Swapping side chains on a minibinder for a MarR family regulator

The starting design was a 71-residue minibinder with two main helices, modelled against a MarR family winged helix-turn-helix transcriptional regulator from Actinomycetes. No binder here was made or assayed, and all structures and binding effects are computed.

Target sequence: MLFHHHLAAKLGLSVTDLKCLDLLRAAEAPLTAKNLADLIGLTGGAITGVADRLEAAGFVERVRDPDDRRRWELRPTTARQDDVLALFAPLTAQLAQLVSHYDNDQLDVIVGFLDGLGTILDNQISALRDGTAVEAEEAQESAPIT

Starting binder: SKEALENYEKTQRIFEKGEKVVILGLKLYALLNKDSEDAKEIEKAVDEKIEEVKFIFSALKKANKPLYAAQ

Predicted structure:
């Protein structure tokens, strides 16, 4: 939450406003007010306030739901994209410096290592879940292990 | 340029794979604590951390785009 508070303050938004904006930008399609309220845990009145602030600040547009004229959807805009990108400038500079130490073959090795590590973790999680399922099945035929 | 595009694409893959590794590590931690008295609290805390991790990696991917997408 600390990162959200810092970013929200820089943009002149609340933490809740910023979380809603992030959800809208991550969605594959515009979200209705109800969908957004349900996702973030807000009332209809509270989500209207969020929409008002984001729209006034230029981050979103209200679009009437084509299937229900009494409902509206929020669509993120690109109007303040440069302002948001500027907040990442220190991170961007550090990232560029780090990446510049590696050529493309070395970057491929790094990708391969991370992919292998992810596979190991996936396999361990699956084994623990499958072992629980096997133990439960064995417990029907023998003494419980849990 | 071609080199810049290749670097961008590989860097995006590094962030994708790194995000996956971190999230799987958090999920494994929750799974290893499933029989604890605090299992529900741990699972809730892990879910919140996963959302924070997703936000951070989304920021890293956004930060990478303007450096390497100049074509």
């Amino acid at each position: 939450m600390l990162f959200h508070h810092h970013l929200a303050a820089k943009l002149g938004l609340s933490v809740t406003d910023l979380k809603c904006l992030d959800l809208l930008r991550a969605a594959e399609a515009p979200l209705t007010a109800k969908n957004l309220a349900d996702l973030i845990g807000l009332t209809g009145g509270a989500i209207t306030g969020v929409a008002d602030r984001l729209e006034a600040a230029g981050f979103v547009e209200r679009v009437r739901d084509p299937d229900d004229r009494r409902r509206w959807e929020l669509r993120p805009t690109t109007a303040r994209q440069d302002d948001v990108l500027a907040l990442f400038a220190p991170l961007t500079a550090q990232l560029a410096q780090l990446v510049s130490h590696y050529d493309n073959d070395q970057l491929d090795v790094i990708v391969g290592f991370l992919d292998g590590l992810g596979t190991i973790l996936d396999n361990q999680i699956s084994a623990l879940r499958d072992g629980t399922a096997v133990e439960a099945e064995e417990a029907q035929e023998s003494a419980p292990i849990t | 340029s071609k080199e810049a595009l290749e670097n961008y694409e590989k860097t995006q893959r590094i962030f994708e794979k790194g995000e996956k590794v971190v999230i799987l590590g958090l999920k494994l931690y929750a799974l290893l604590n499933k029989d604890s008295e605090d299992a529900k609290e741990i699972e809730k805390a892990v879910d919140e951390k996963i959302e924070e991790v997703k936000f951070i990696f989304s920021a890293l991917k956004k930060a990478n785009k303007p450096l390497y997408a100049a074509q």

The binder's first helix lay along the target helix that runs from N104 to R129. Binder I14, V21, L24, L28 and L31 supplied nonpolar contacts, while K10, K17 and K20 formed salt bridges with target D108, D115 and D122, respectively. On the second helix, binder F55 sat near the target's N-terminus, and A59, L60, A63 and L67 followed the target from F88 to A96. Each trial applied a few swaps to the running best, initially this design, and was judged against it.

Trial 1 combined L24F, L31R and L32I on the first helix. L24 had rested on target G118, L121, D122 and I125, L31 had met target I125, L128 and R129, and L32 had grazed target L128. Predicted affinity fell sharply, and no reliable bound structure emerged. A rigid ring may have crowded the helix surface at target G118, or the new arginine may have been repelled by target R129.

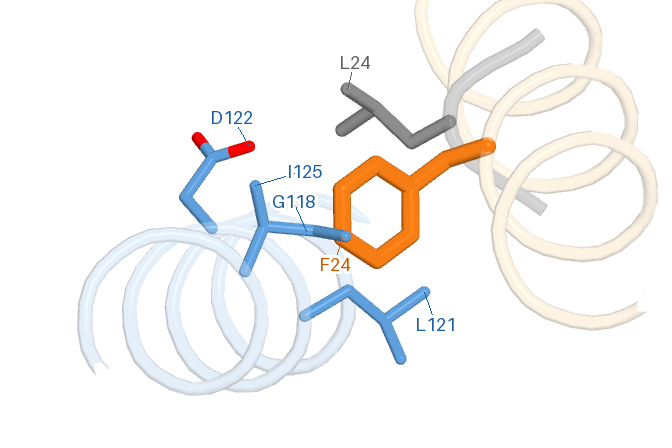
L24F beside target G118, L121, D122 and I125, with the old side chain gray, the new one orange and target residues blue. Each close-up shows one of several predicted models, with close polar atoms joined by dashes; the text follows the consensus of the predictions, so the two can differ.

Trial 2 paired L24F, again facing target G118 and L121, with E52L, at a second-helix position that had no lasting target contact. The pair was predicted to be strongly deleterious, and the complex again could not be modelled with confidence. Suspicion fell on the phenylalanine common to both trials, although it was never tried alone.

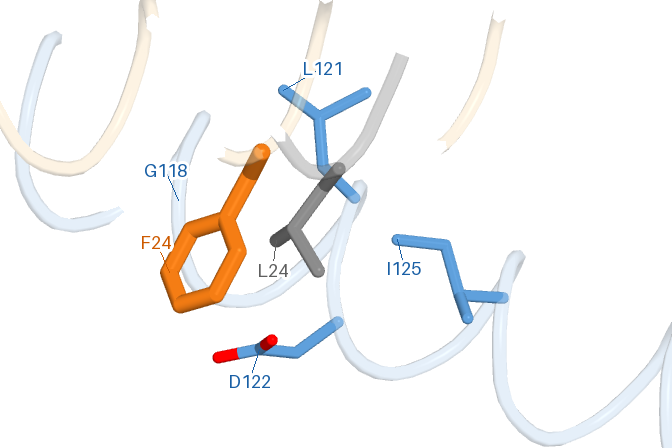
L24F with target G118, L121, D122 and I125.

In trial 3, E6L replaced a hydrogen-bond partner of target N104, and F15Y added a hydroxyl to a ring lying against target L95. The predicted effect was neutral. Both new side chains only brushed those partners, and binder L67 lost target A96, suggesting that these contacts contributed little.

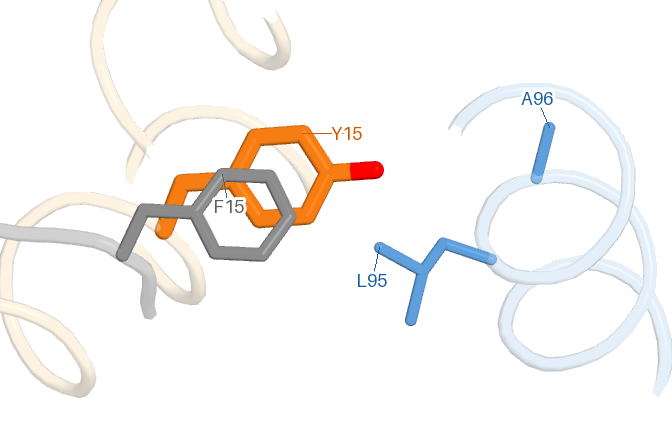
F15Y near target L95 and A96.

Trial 4 made K20Y and L67I. The lysine had paired with target D122, and the leucine had covered target T92 and A96. Predicted affinity fell. Y20 settled on target G118 without the salt bridge, and I67 had no stable contact. Isoleucine branches closer to the backbone than leucine and may have lacked the reach, but either loss could have been responsible.

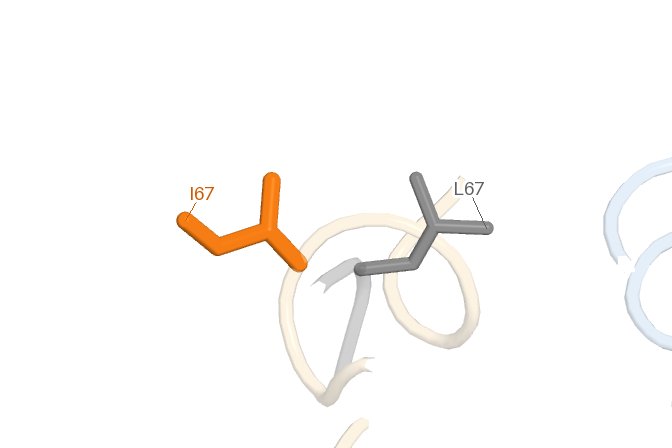
L67I, with the old binder superimposed on the new pose and no target residue near enough to draw.

Trial 5 brought together E52I, at a position without a regular partner, and A63M, where alanine had touched target L91 and T92. Predicted affinity held level. I52 reached target H4 and the flexible M63 lay on target L85 and T92, but binder F55 lost target H4 and binder E51 approached the like-charged target D22. Gains and losses may have cancelled.

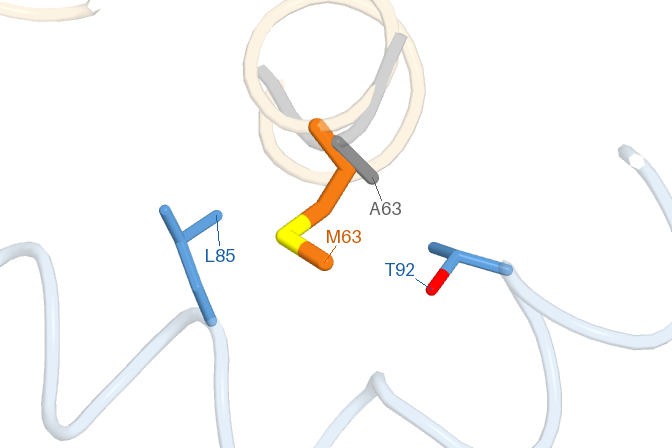
A63M with target L85 and T92, the old binder overlaid on the new pose.

Trial 6 introduced I14L, L24F and F55L. I14 had contacted target I110 and V111, L24 the patch around target G118, and F55 target F3, H4, L7, L18 and D22. The set was predicted to be severely deleterious and gave no trustworthy pose. With L24F present once more, little could be inferred about the other swaps.

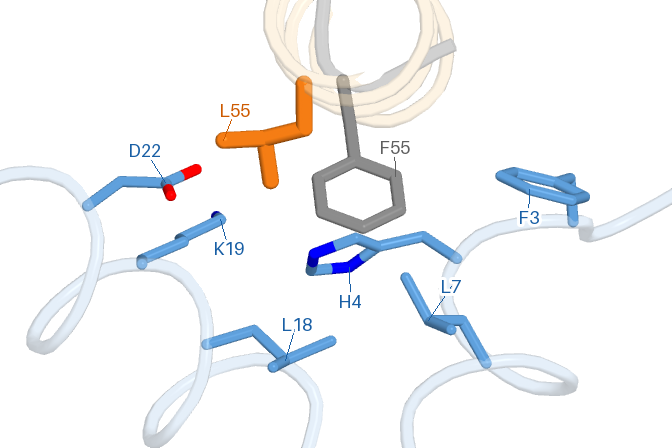
F55L among target F3, H4, L7, L18, K19 and D22.

Trial 7 made E6F, K17Y and L28V along the first helix. E6 had hydrogen-bonded to target N104, K17 had lain across target L114 while pairing with D115, and L28 had met target Q124 and I125. Predicted affinity was essentially unchanged. F6 hardly reached the target, V28 kept the leucine's partners, and Y17 spread over target V111, L114 and D115. The ring's packing may have compensated for the missing salt bridge.

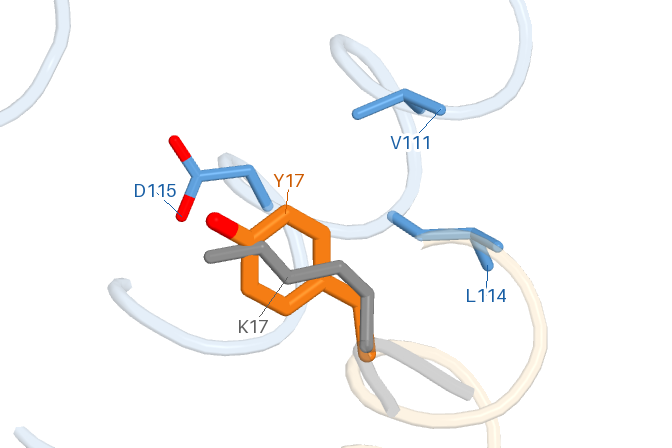
K17Y against target V111, L114 and D115.

Trial 8 changed the second helix with E51D, F55L and P66I. E51 had no persistent contact, F55 occupied the site between target F3 and D22, and P66 skimmed target L85. The combination was predicted to be beneficial and became the running best, carrying all three swaps forward. L55 lay against target H4 and K19 and made a backbone hydrogen bond to H4, while D51 remained free. I66 engaged target L85 and F88. Replacing proline plausibly added nonpolar surface and steadied the helix by restoring a backbone NH, though no swap was isolated.

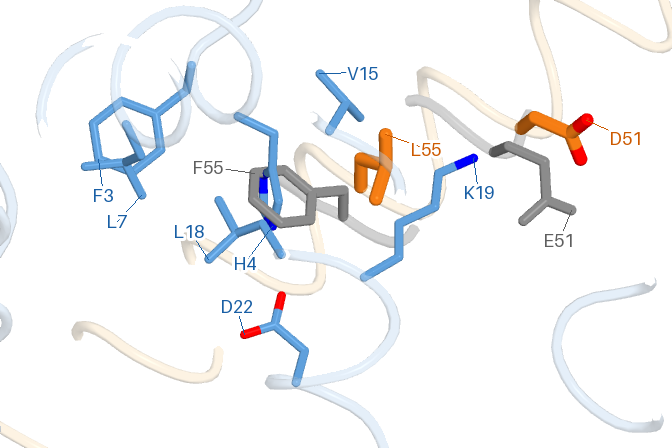
F55L and E51D near target H4, V15, L18, K19 and D22.

Trial 9 tried K20R, at the salt bridge to target D122, and L60F, where leucine now only skirted target L91 and L95. The pair was neutral in the prediction. R20 preserved the bridge and also touched target G118, and F60 rested on target L91. Arginine retained the positive charge and so probably did the same job as lysine.

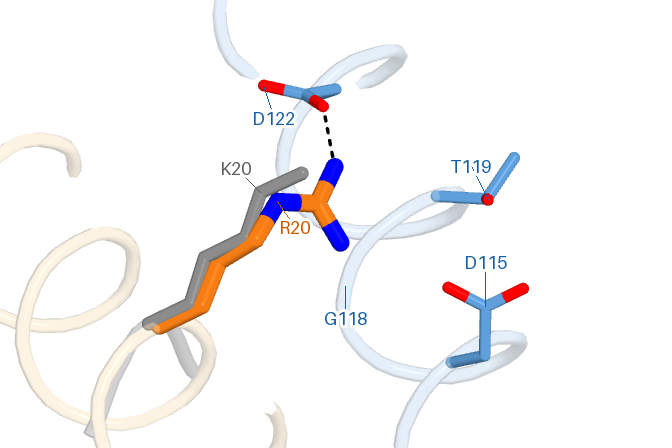
K20R with target G118 and D122.

In trial 10, L24S shortened the side chain on target G118, L121 and I125, and N64V replaced a neighbor of target L95. Predicted affinity barely moved. S24 still touched target L121 and hydrogen-bonded to D122, V64 stayed on target L95, and binder Y8 and T11 gained target V99. These contacts may have offset the smaller nonpolar surface at position 24.

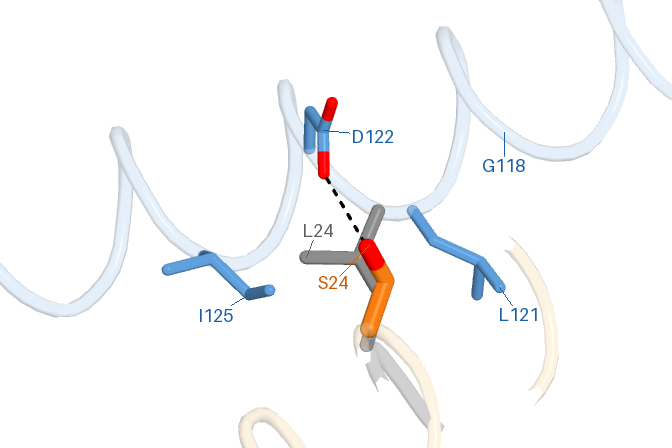
L24S facing target G118, L121, D122 and I125.

Trial 11 combined K10E and S58T. K10 had touched target L107, hydrogen-bonded to N104 and paired with D108, whereas S58 had only grazed target D22. The swaps were predicted to be neutral. T58 had no regular contact, and E10 stayed against target L107 and D108 despite now sharing the aspartate's charge. The contacts did not readily explain this tolerance.

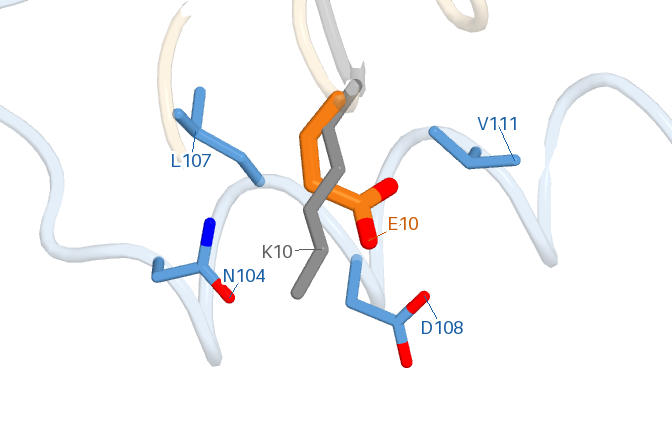
K10E beside target N104, L107 and D108.

Trial 12 made L28Y, over target Q124 and I125, and E52D, at a position still lacking a steady partner. There was no appreciable change in predicted affinity. Y28 extended to target L128, and D52 touched target L2. Since valine had also been tolerated, position 28 seemed to have room for side chains of quite different sizes.

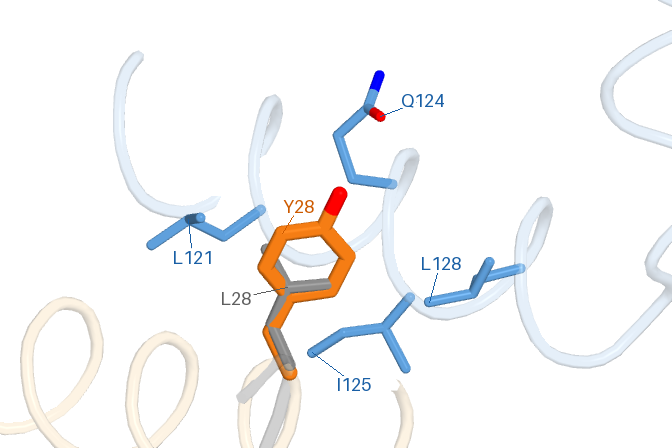
L28Y with target Q124, I125 and L128.

Trial 13 paired L24K, at the site on target G118, L121 and I125, with K34S, in a binder loop touching target T132. The predicted result was neutral. S34 let go of the target. K24 lay along target G118 and L121 and formed a salt bridge with D122, while binder K20 lost its own. One lysine had apparently just taken over from another.

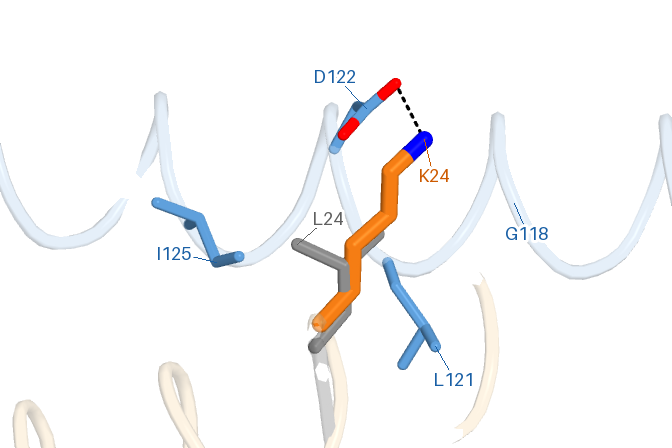
L24K near target G118, L121 and D122.

Trial 14 introduced L24I and A63S, where leucine had covered target G118, L121 and I125 and alanine had touched target L91. Predicted affinity dropped steeply. The binder shifted, with I24 keeping the leucine's partners and adding target D122, and S63 moving to target T92. Binder N7 lost target N104 and L107, and binder I14 lost target L114. Branching near the backbone at position 24, or a hydroxyl on a nonpolar patch at 63, may have disturbed the fit.

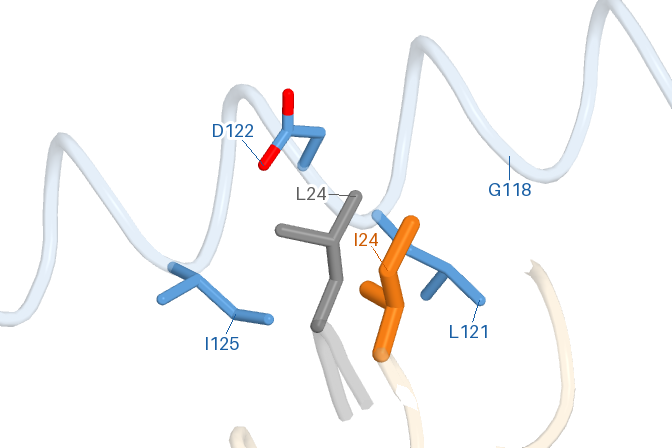
L24I against target G118, L121, D122 and I125.

Trial 15 made E3M, K17E and E52R. E3 had brushed target N104, K17 had lain on target L114 and paired with D115, and E52 had no stable contact. Together they were predicted to be highly deleterious. M3 and R52 scarcely touched the target, while E17 placed a negative charge beside target D115. Tyrosine had been tolerated here, so repulsion was a likelier cause than loss of the bridge alone, though the other swaps could have contributed.

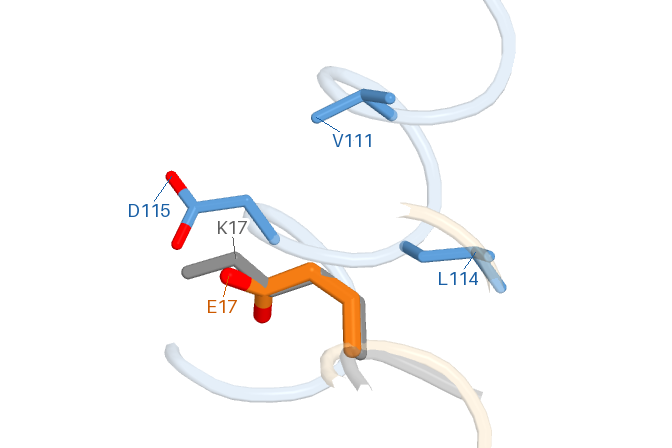
K17E with target V111, L114 and D115.

Trial 16 combined K17F, L28F and A63H. The old residues had met target L114 and D115, Q124 and I125, and L91, respectively. Predicted affinity fell a long way, and the binder adopted a different pose. F17 moved to target L107 and V111, F28 to target L121, and H63 to target Q81 and L85, with a hydrogen bond to D82. Tyrosine had fitted at both 17 and 28, which pointed tentatively to histidine, more polar and rigid than the alanine or methionine tolerated at 63.

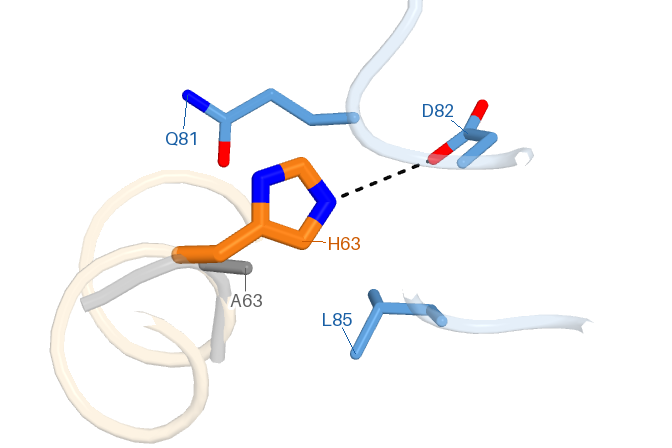
A63H near target Q81, D82 and L85, with the old binder superimposed on the new pose.

Trial 17 tried K17R, on target L114 and D115, with L55W, on target H4 and K19. Predicted affinity stayed about the same. R17 retained the packing and salt bridge. W55 added target V15 and L18 and hydrogen-bonded to D22, but the backbone bond to target H4 disappeared. The site evidently had room for a large ring without rewarding it.

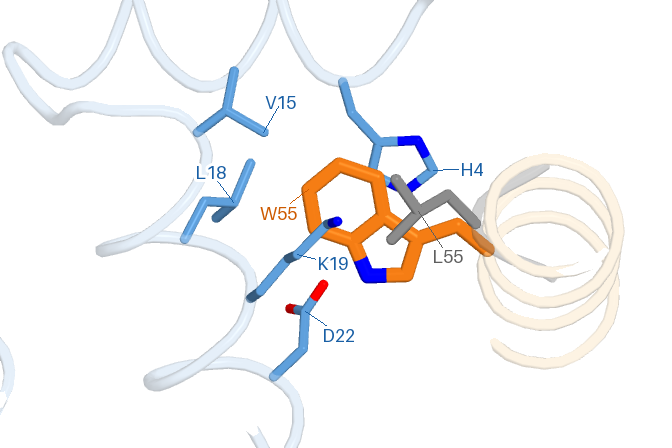
L55W among target H4, V15, L18, K19 and D22.

Trial 18 made A59D and K62F on the second helix. A59 had touched target F3, and K62 had rested on target F88 close to the positively charged R25. Predicted affinity rose, and this design became the running best. D59 contacted target L2, F3, H4 and F88, hydrogen-bonding to the backbone of F3 and H4 and to the H4 side chain. F62 stayed on target F88, and binder D51 gained a salt bridge with target K19. The aspartate probably capped exposed NH groups at the start of the target helix, while phenylalanine removed a repulsion and offered ring packing. Their shares of the gain could not be separated.

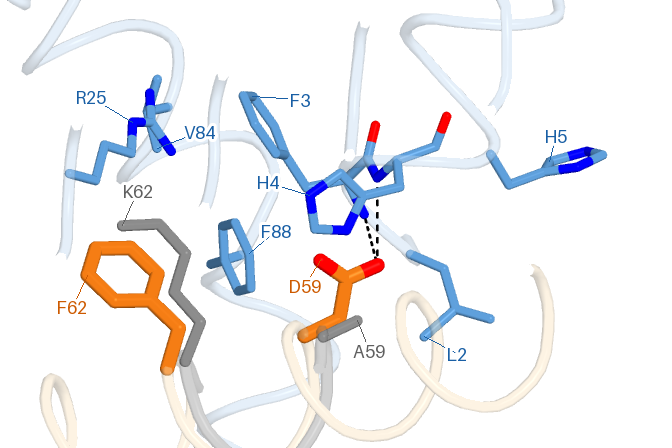
A59D and K62F with target L2, F3, H4, R25 and F88.

That design was the best overall, carrying E51D, F55L, A59D, K62F and P66I. It was predicted to bind far better than the start, with a confidently modelled interface.

Final binder: SKEALENYEKTQRIFEKGEKVVILGLKLYALLNKDSEDAKEIEKAVDEKIDEVKLIFSDLKFANKILYAAQ

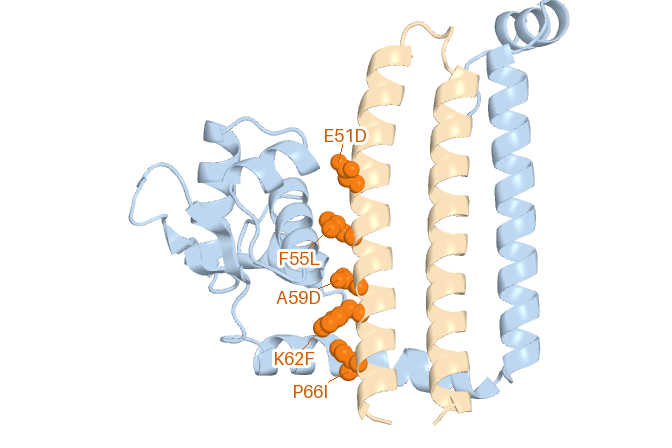
The final complex, with the target pale blue, the binder pale orange and side chains that differ from the start as orange spheres.

For this target, the predictions favor a first helix that keeps nonpolar side chains at binder positions 14, 21, 24, 28 and 31, along target L107 to L128. They also favor retaining lysine or arginine at 17 and 20, opposite target D115 and D122, although tyrosine was tolerated at 17. The charge at binder position 10 mattered less.

On the second helix, where all the retained swaps lay, they favor aspartate at 59 for the backbone of target F3 and H4, and aspartate at 51 near target K19. Leucine suited 55, and nonpolar residues at 62, 63, 66 and 67 suited the surface from target L85 to A96. The main things to avoid appear to be phenylalanine or isoleucine at 24, an acid at 17, serine or histidine at 63, and tyrosine at 20 together with isoleucine at 67. Each warning is an inference from swaps made in combination.